# Mutating a minibinder against the formaldehyde-activating enzyme GFA

The target is the glutathione-dependent formaldehyde-activating enzyme (GFA) from Gammaproteobacteria, or possibly one domain of it. Its binding site draws on helices, strands and loops, mixing hydrophobic side chains with exposed polar groups.

Target sequence: MQGKCLCGNTEFSCDVSTTPLKIYQCHCSLCKKQSGSSANSATIIEATHFQWTKRHNIKIWKKPTGFSAHFCGECGCPVPNDFAGKYVWIPVGLLEMADRSVTVEVVANFCLSSKSDWHSIDSEAANFEGLPSFKEVLALLS

The binder is a 64-residue helical miniprotein that starts as: NEEAALANFFSVEYDKALRLYREGKITSLDELRAFFRKNLGADGDLAYAIFTRIFPEVARRLAQ

Predicted complex (target, then binder):
Amino acid sequence: MQGKCLCGNTEFSCDVSTTPLKIYQCHCSLCKKQSGSSANSATIIEATHFQWTKRHNIKIWKKPTGFSAHFCGECGCPVPNDFAGKYVWIPVGLLEMADRSVTVEVVANFCLSSKSDWHSIDSEAANFEGLPSFKEVLALLS
Amino acid sequence: NEEAALANFFSVEYDKALRLYREGKITSLDELRAFFRKNLGADGDLAYAIFTRIFPEVARRLAQ
Repeated sequence: MQGKCLCGNTEFSCDVSTTPLKIYQCHCSLCKKQSGSSANSATIIEATHFQWTKRHNIKIWKKPTGFSAHFCGECGCPVPNDFAGKYVWIPVGLLEMADRSVTVEVVANFCLSSKSDWHSIDSEAANFEGLPSFKEVLALLS
Repeated sequence: NEEAALANFFSVEYDKALRLYREGKITSLDELRAFFRKNLGADGDLAYAIFTRIFPEVARRLAQ
């Protein structure tokens, strides 16, 4: 599976050997601002299943509290970022799914205490008022 | 490093903790730890430990 930012200066491949592709939606205030939407739709994979094929002009902005936004400096798209060399966070909107038979499943919603009233969620997902443990996030996405 | 990645994961709760501290609504280390335990469950003590290392001046003031 491939993903690209809007201008193509950022490009990657990832191995999603299982279907459906499992994603989460985080409704926290930081994720709403970062995505410019009601939630941030993302997945996390092991770094061994991810490869950059183009990596130009990535900018990083960090809050003092640890939040970081990685984005293409040309087109502004949020881009994947490394998690301690073990995992990679992937914004799902960059994945090229239109040309593939890949089904997507929202397996979890985080931070529902901050959910926008105009966003509907699937009651069959694992639905959390706050943030589950990181170990639990990885289990839900596996 | 792993601590920085975990701080990124916890960052919305760190923003909340700092706001409550600045507003005088968290006034002790016990209250800070209780906040993280309530909001992060199994990760609460881990998030607390990382927070006090990232914001040592806040931790010092709350210890008084």

Binder helix 1 supplies most of the interface, meeting target F83, C28, L30 and the stretch from K63 to S68. It also reaches the target segment from L131 to V137, with help from helices 2 and 3.

Every structure here is predicted, and every outcome is inferred from those predictions rather than measured. Each step makes one mutation in the template, meaning the best design so far, and only a mutation that ranks higher is kept.

## 1. Y to E at position 14

Binder Y14, on helix 1, rests against target T65. The glutamate variant ranks lower than the template. It has no reliable placement on the target, so its contacts are unknown, but a flexible, charged side chain is probably a poor substitute for a broad ring covering threonine.

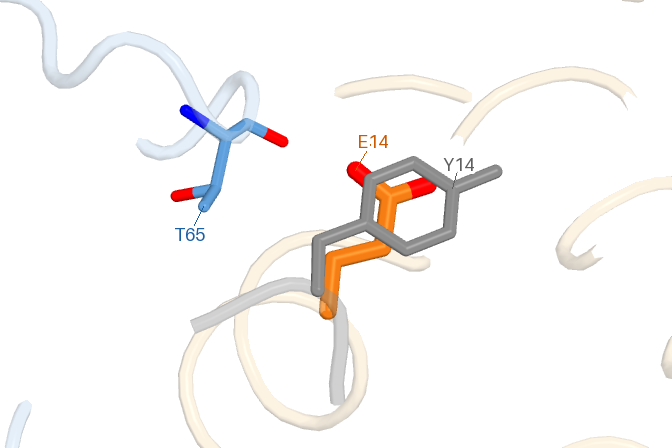
Y to E at position 14 beside target T65, with the old side chain gray, the new one orange and the target blue. These views use one predicted model apiece and draw its polar contacts as dashes; the text goes by what most predictions agree on, which may be fewer bonds.

## 2. D to N at position 43

On helix 3, binder D43 touches target S133 and hydrogen bonds to the backbone of F134. Asparagine scores far below the template, and the docking becomes uncertain. The two side chains are nearly the same shape, which points to charge: a carboxylate is well suited to an exposed backbone NH where a helix begins.

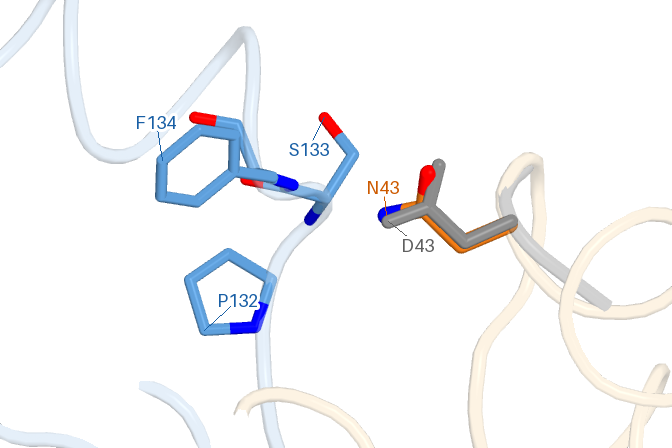
D to N at position 43, overlaid on the template's pose, with target P132, S133 and F134.

## 3. F to H at position 9

Binder F9 projects from helix 1 among target L131, S133, F134 and V137. Histidine is predicted to destabilize the complex greatly. No dependable arrangement emerges, and the likely trouble is a smaller, more polar ring in largely hydrophobic surroundings.

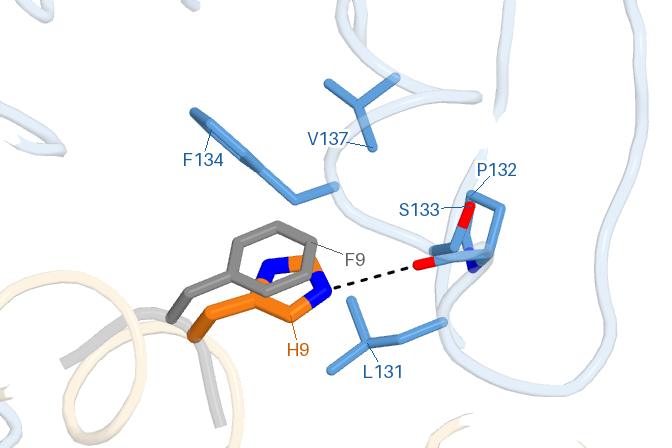
F to H at position 9, with target L131 through F134 and V137.

## 4. V to A at position 12

Binder V12, midway along helix 1, contacts target C28 and L30. Alanine is inferior by the score. Its binding geometry is unresolved, though removing two methyl groups plausibly leaves this small nonpolar patch poorly covered.

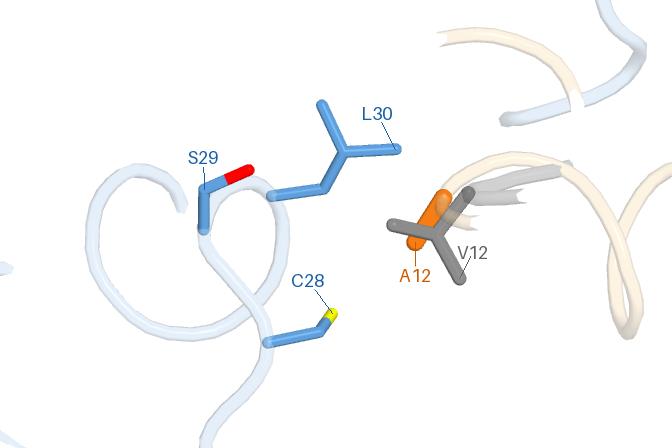
V to A at position 12, with target C28, S29 and L30.

## 5. N to T at position 8

Binder N8, on helix 1, lies against target F67 and hydrogen bonds to both the backbone and side chain of S68. The threonine variant scores below the template and cannot be placed with confidence. Threonine is polar, but its short reach and lone hydroxyl probably cannot reproduce the amide's bonding.

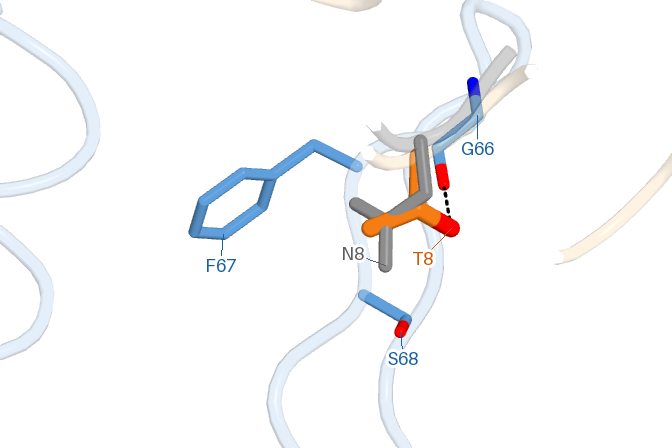
N to T at position 8, with target G66, F67 and S68.

## 6. N to L at position 1

N1, at the binder's amino terminus, only grazes target A84. With leucine, the design ranks lower. The model offers no trustworthy complex, and so marginal an original contact does not explain the loss.

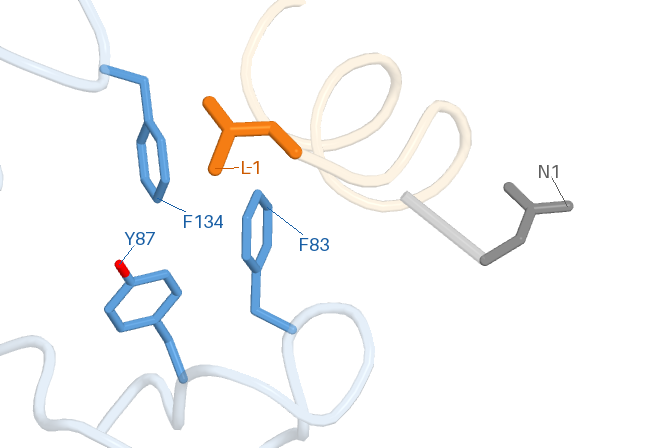
N to L at position 1, overlaid on the template's pose, with target F83, Y87 and F134.

## 7. N to I at position 8

Isoleucine replaces the binder amide that meets target F67 and bonds to S68. This variant is far inferior by the score, with an uncertain binding mode. Its side chain cannot hydrogen bond, and its bulk, branching close to the helix backbone, may also crowd the target strand.

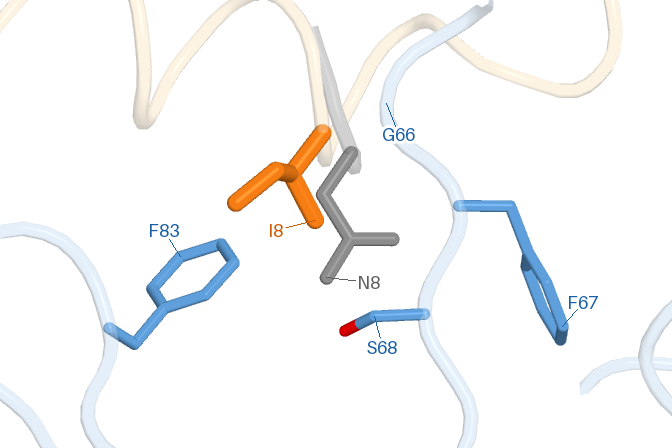
N to I at position 8, with target G66, F67, S68 and F83.

## 8. N to M at position 8

Binder N8, the partner of target F67 and S68, becomes an unbranched methionine. The mutation is predicted to destabilize the complex, and no new contacts can be assigned. Flexibility may make methionine easier to accommodate than isoleucine, but it cannot replace the amide's hydrogen bonds.

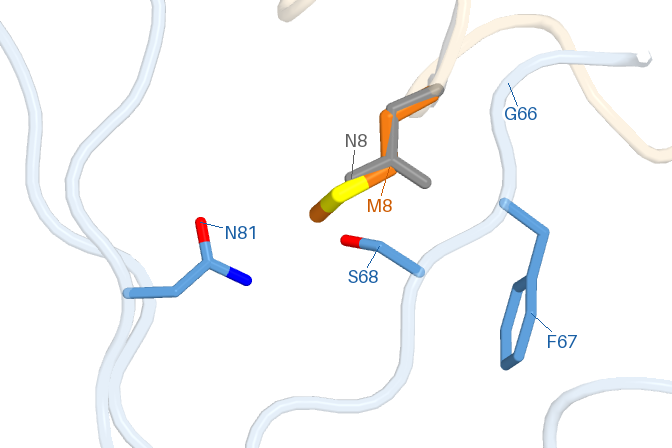
N to M at position 8, with target G66, F67, S68 and N81.

## 9. A to W at position 5

Early in helix 1, binder A5 sits against target F83. Tryptophan scores below the template and leaves the binder's position in doubt. Where a methyl group already reaches the target ring, there may be too little room for an indole.

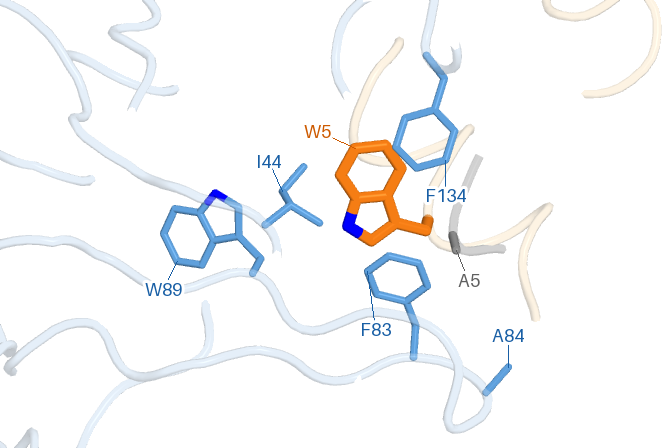
A to W at position 5, with target I44, F83, A84, W89 and F134.

## 10. S to F at position 11

Binder S11, also on helix 1, touches target F67. The phenylalanine variant ranks lower. There is no reliable model to show whether the rings meet, and the added bulk may simply hold the helix away from the surface.

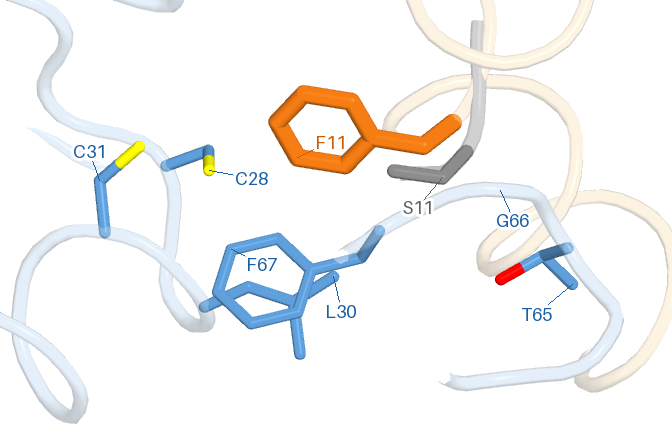
S to F at position 11, with target C28, L30, C31 and T65 through F67.

## 11. F to V at position 9

Valine replaces the binder ring that contacts target L131, S133, F134 and V137. The design ranks far lower, without a convincing docked structure. Hydrophobicity alone seems insufficient here, since valine lacks the ring's reach and is also less comfortable in a helix.

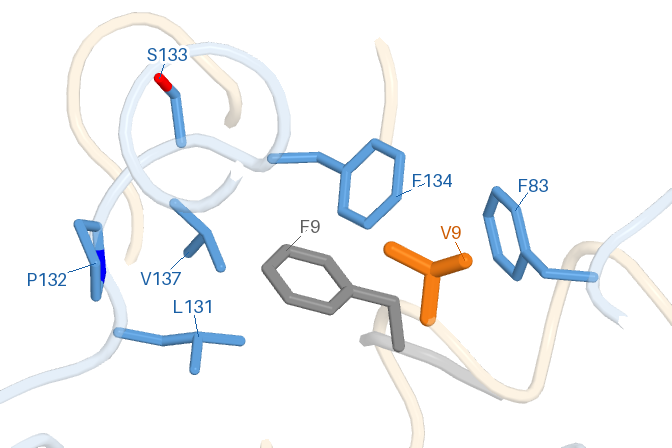
F to V at position 9, overlaid on the template's pose, with target F83, L131 through F134 and V137.

## 12. N to H at position 8

Histidine takes the place of binder N8, which engages target F67 and S68. By the score, it is inferior to the template. Its contacts remain uncertain, but although imidazole can both donate and accept hydrogen bonds, its size and geometry probably match S68 less well.

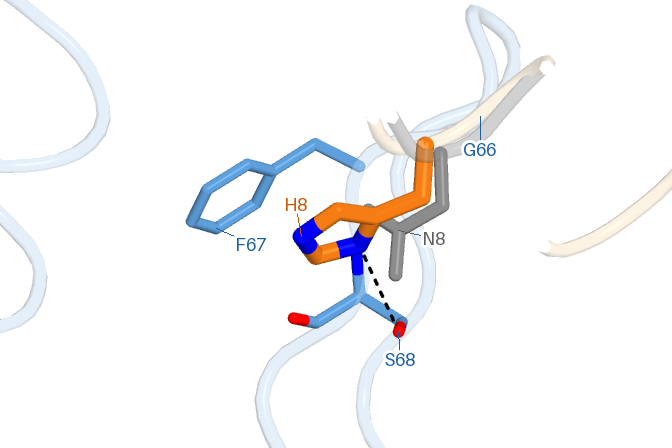
N to H at position 8, with target G66, F67 and S68.

## 13. F to Y at position 9

This mutation adds a hydroxyl to binder F9, the ring among target L131, S133, F134 and V137. The variant scores above the template and replaces it. Y9 retains the L131 contact and hydrogen bonds to the backbone of target P132, while the other ring contacts drop out of this model. The gain probably comes from keeping an aromatic ring while offering a donor to the proline's carbonyl.

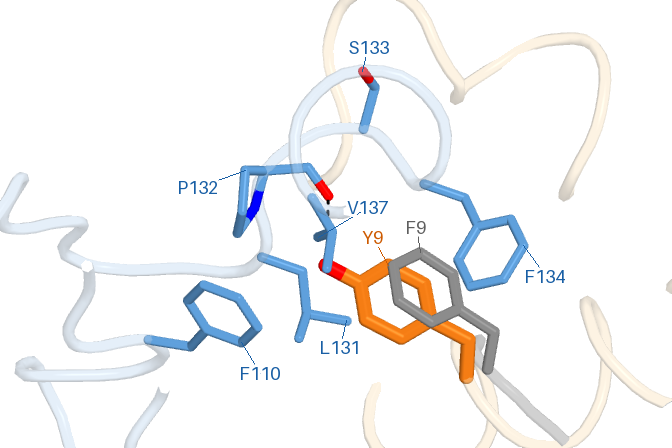
F to Y at position 9, with target F110, L131 through F134 and V137.

## 14. Y to R at position 9

In the new template, binder Y9 touches target L131 and bonds to the P132 backbone. Arginine is predicted to destabilize the complex severely, and its placement is unreliable. It has length and hydrogen bond donors, but presumably pays for losing the ring and bringing charge into a hydrophobic patch.

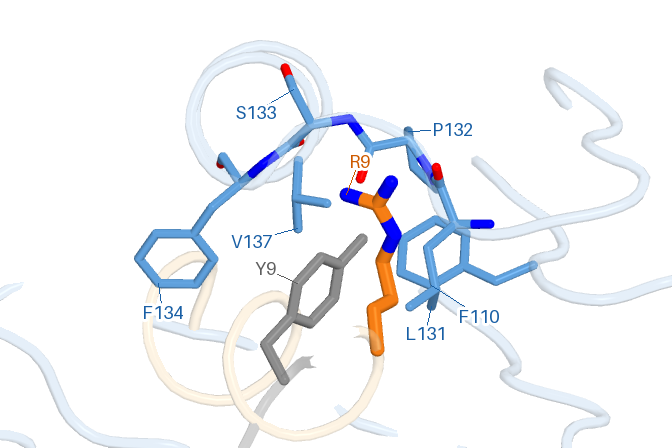
Y to R at position 9, overlaid on the template's pose, with target F110, L131 through F134 and V137.

## 15. F to L at position 55

Binder F55, in the loop after helix 3, leans on target P64 and T65. Leucine is far superior by the score and joins Y9 in the template. L55 keeps both contacts, while binder D15 now touches target L30 and binder I54 reaches target T65. The smaller side chain may let neighboring parts of the binder settle closer, spreading the benefit beyond the mutated position.

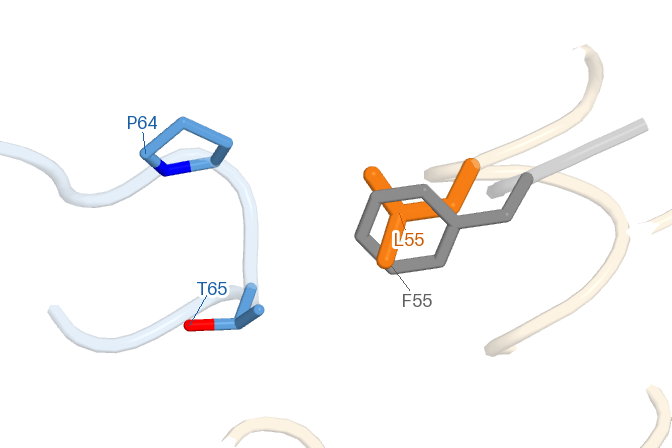
F to L at position 55, with target P64 and T65.

## 16. N to K at position 8

With Y9 and L55 in place, binder N8 still contacts target F67 and bonds to the backbone and side chain of S68. Lysine ranks lower, so asparagine stays. K8 hydrogen bonds to target S68 and N81 and touches F83, but gives up F67 and the S68 backbone.

Elsewhere, binder Y9 gains packing against target P132, binder E2 loses its contact with target A84, and binder D43 loses its bond to the target F134 backbone. The new interactions apparently do not repay these losses.

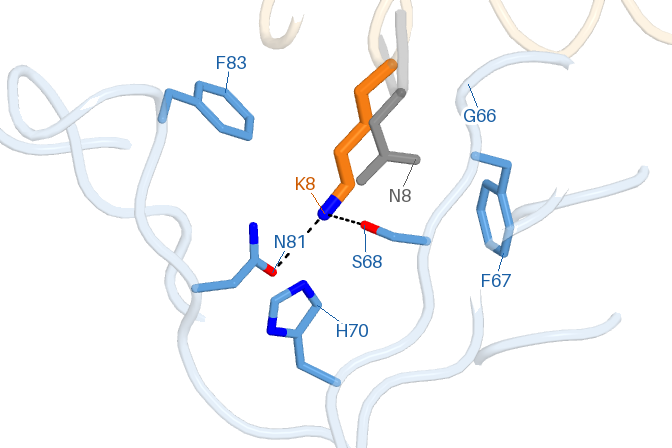
N to K at position 8, with target G66 through S68, H70, N81 and F83.

## The final design and what the target favors

The best design is the one from step 15: NEEAALANYFSVEYDKALRLYREGKITSLDELRAFFRKNLGADGDLAYAIFTRILPEVARRLAQ

It carries F to Y at position 9 and F to L at position 55. It ranks far higher than the starting design, and its interface is predicted with confidence.

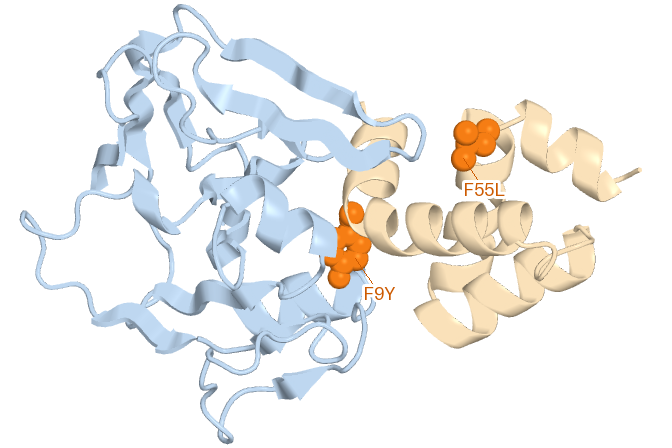
The final complex, with the target pale blue, the binder pale orange and the side chains that differ from the start as orange spheres.

At the target segment from L131 to V137, the predictions favor a large aromatic ring and hydrogen bonds to the backbone. Tyrosine is the best residue tried at binder position 9, and in the final model it touches target L131, F134 and V137 while bonding to P132. Histidine, valine and arginine all fare much worse. Binder position 43 strongly favors aspartate over its neutral amide.

Along helix 1, the predictions favor asparagine at position 8, where it bonds to target S68 and outranks every replacement tried. They also prefer small residues at binder positions 5 and 11, opposite target F83 and F67, and valine over alanine at position 12, against target C28 and L30.

Around target P64 and T65, the preferred binder residues are tyrosine at position 14 and leucine at 55. Binder D15 adds a salt bridge to target K63 and a hydrogen bond to T65, although no mutation tests it. For predicted binding, the changes to avoid are those that force large rings into close contacts, put charge in place of aromatic packing, or sacrifice hydrogen bonds to the target's backbone.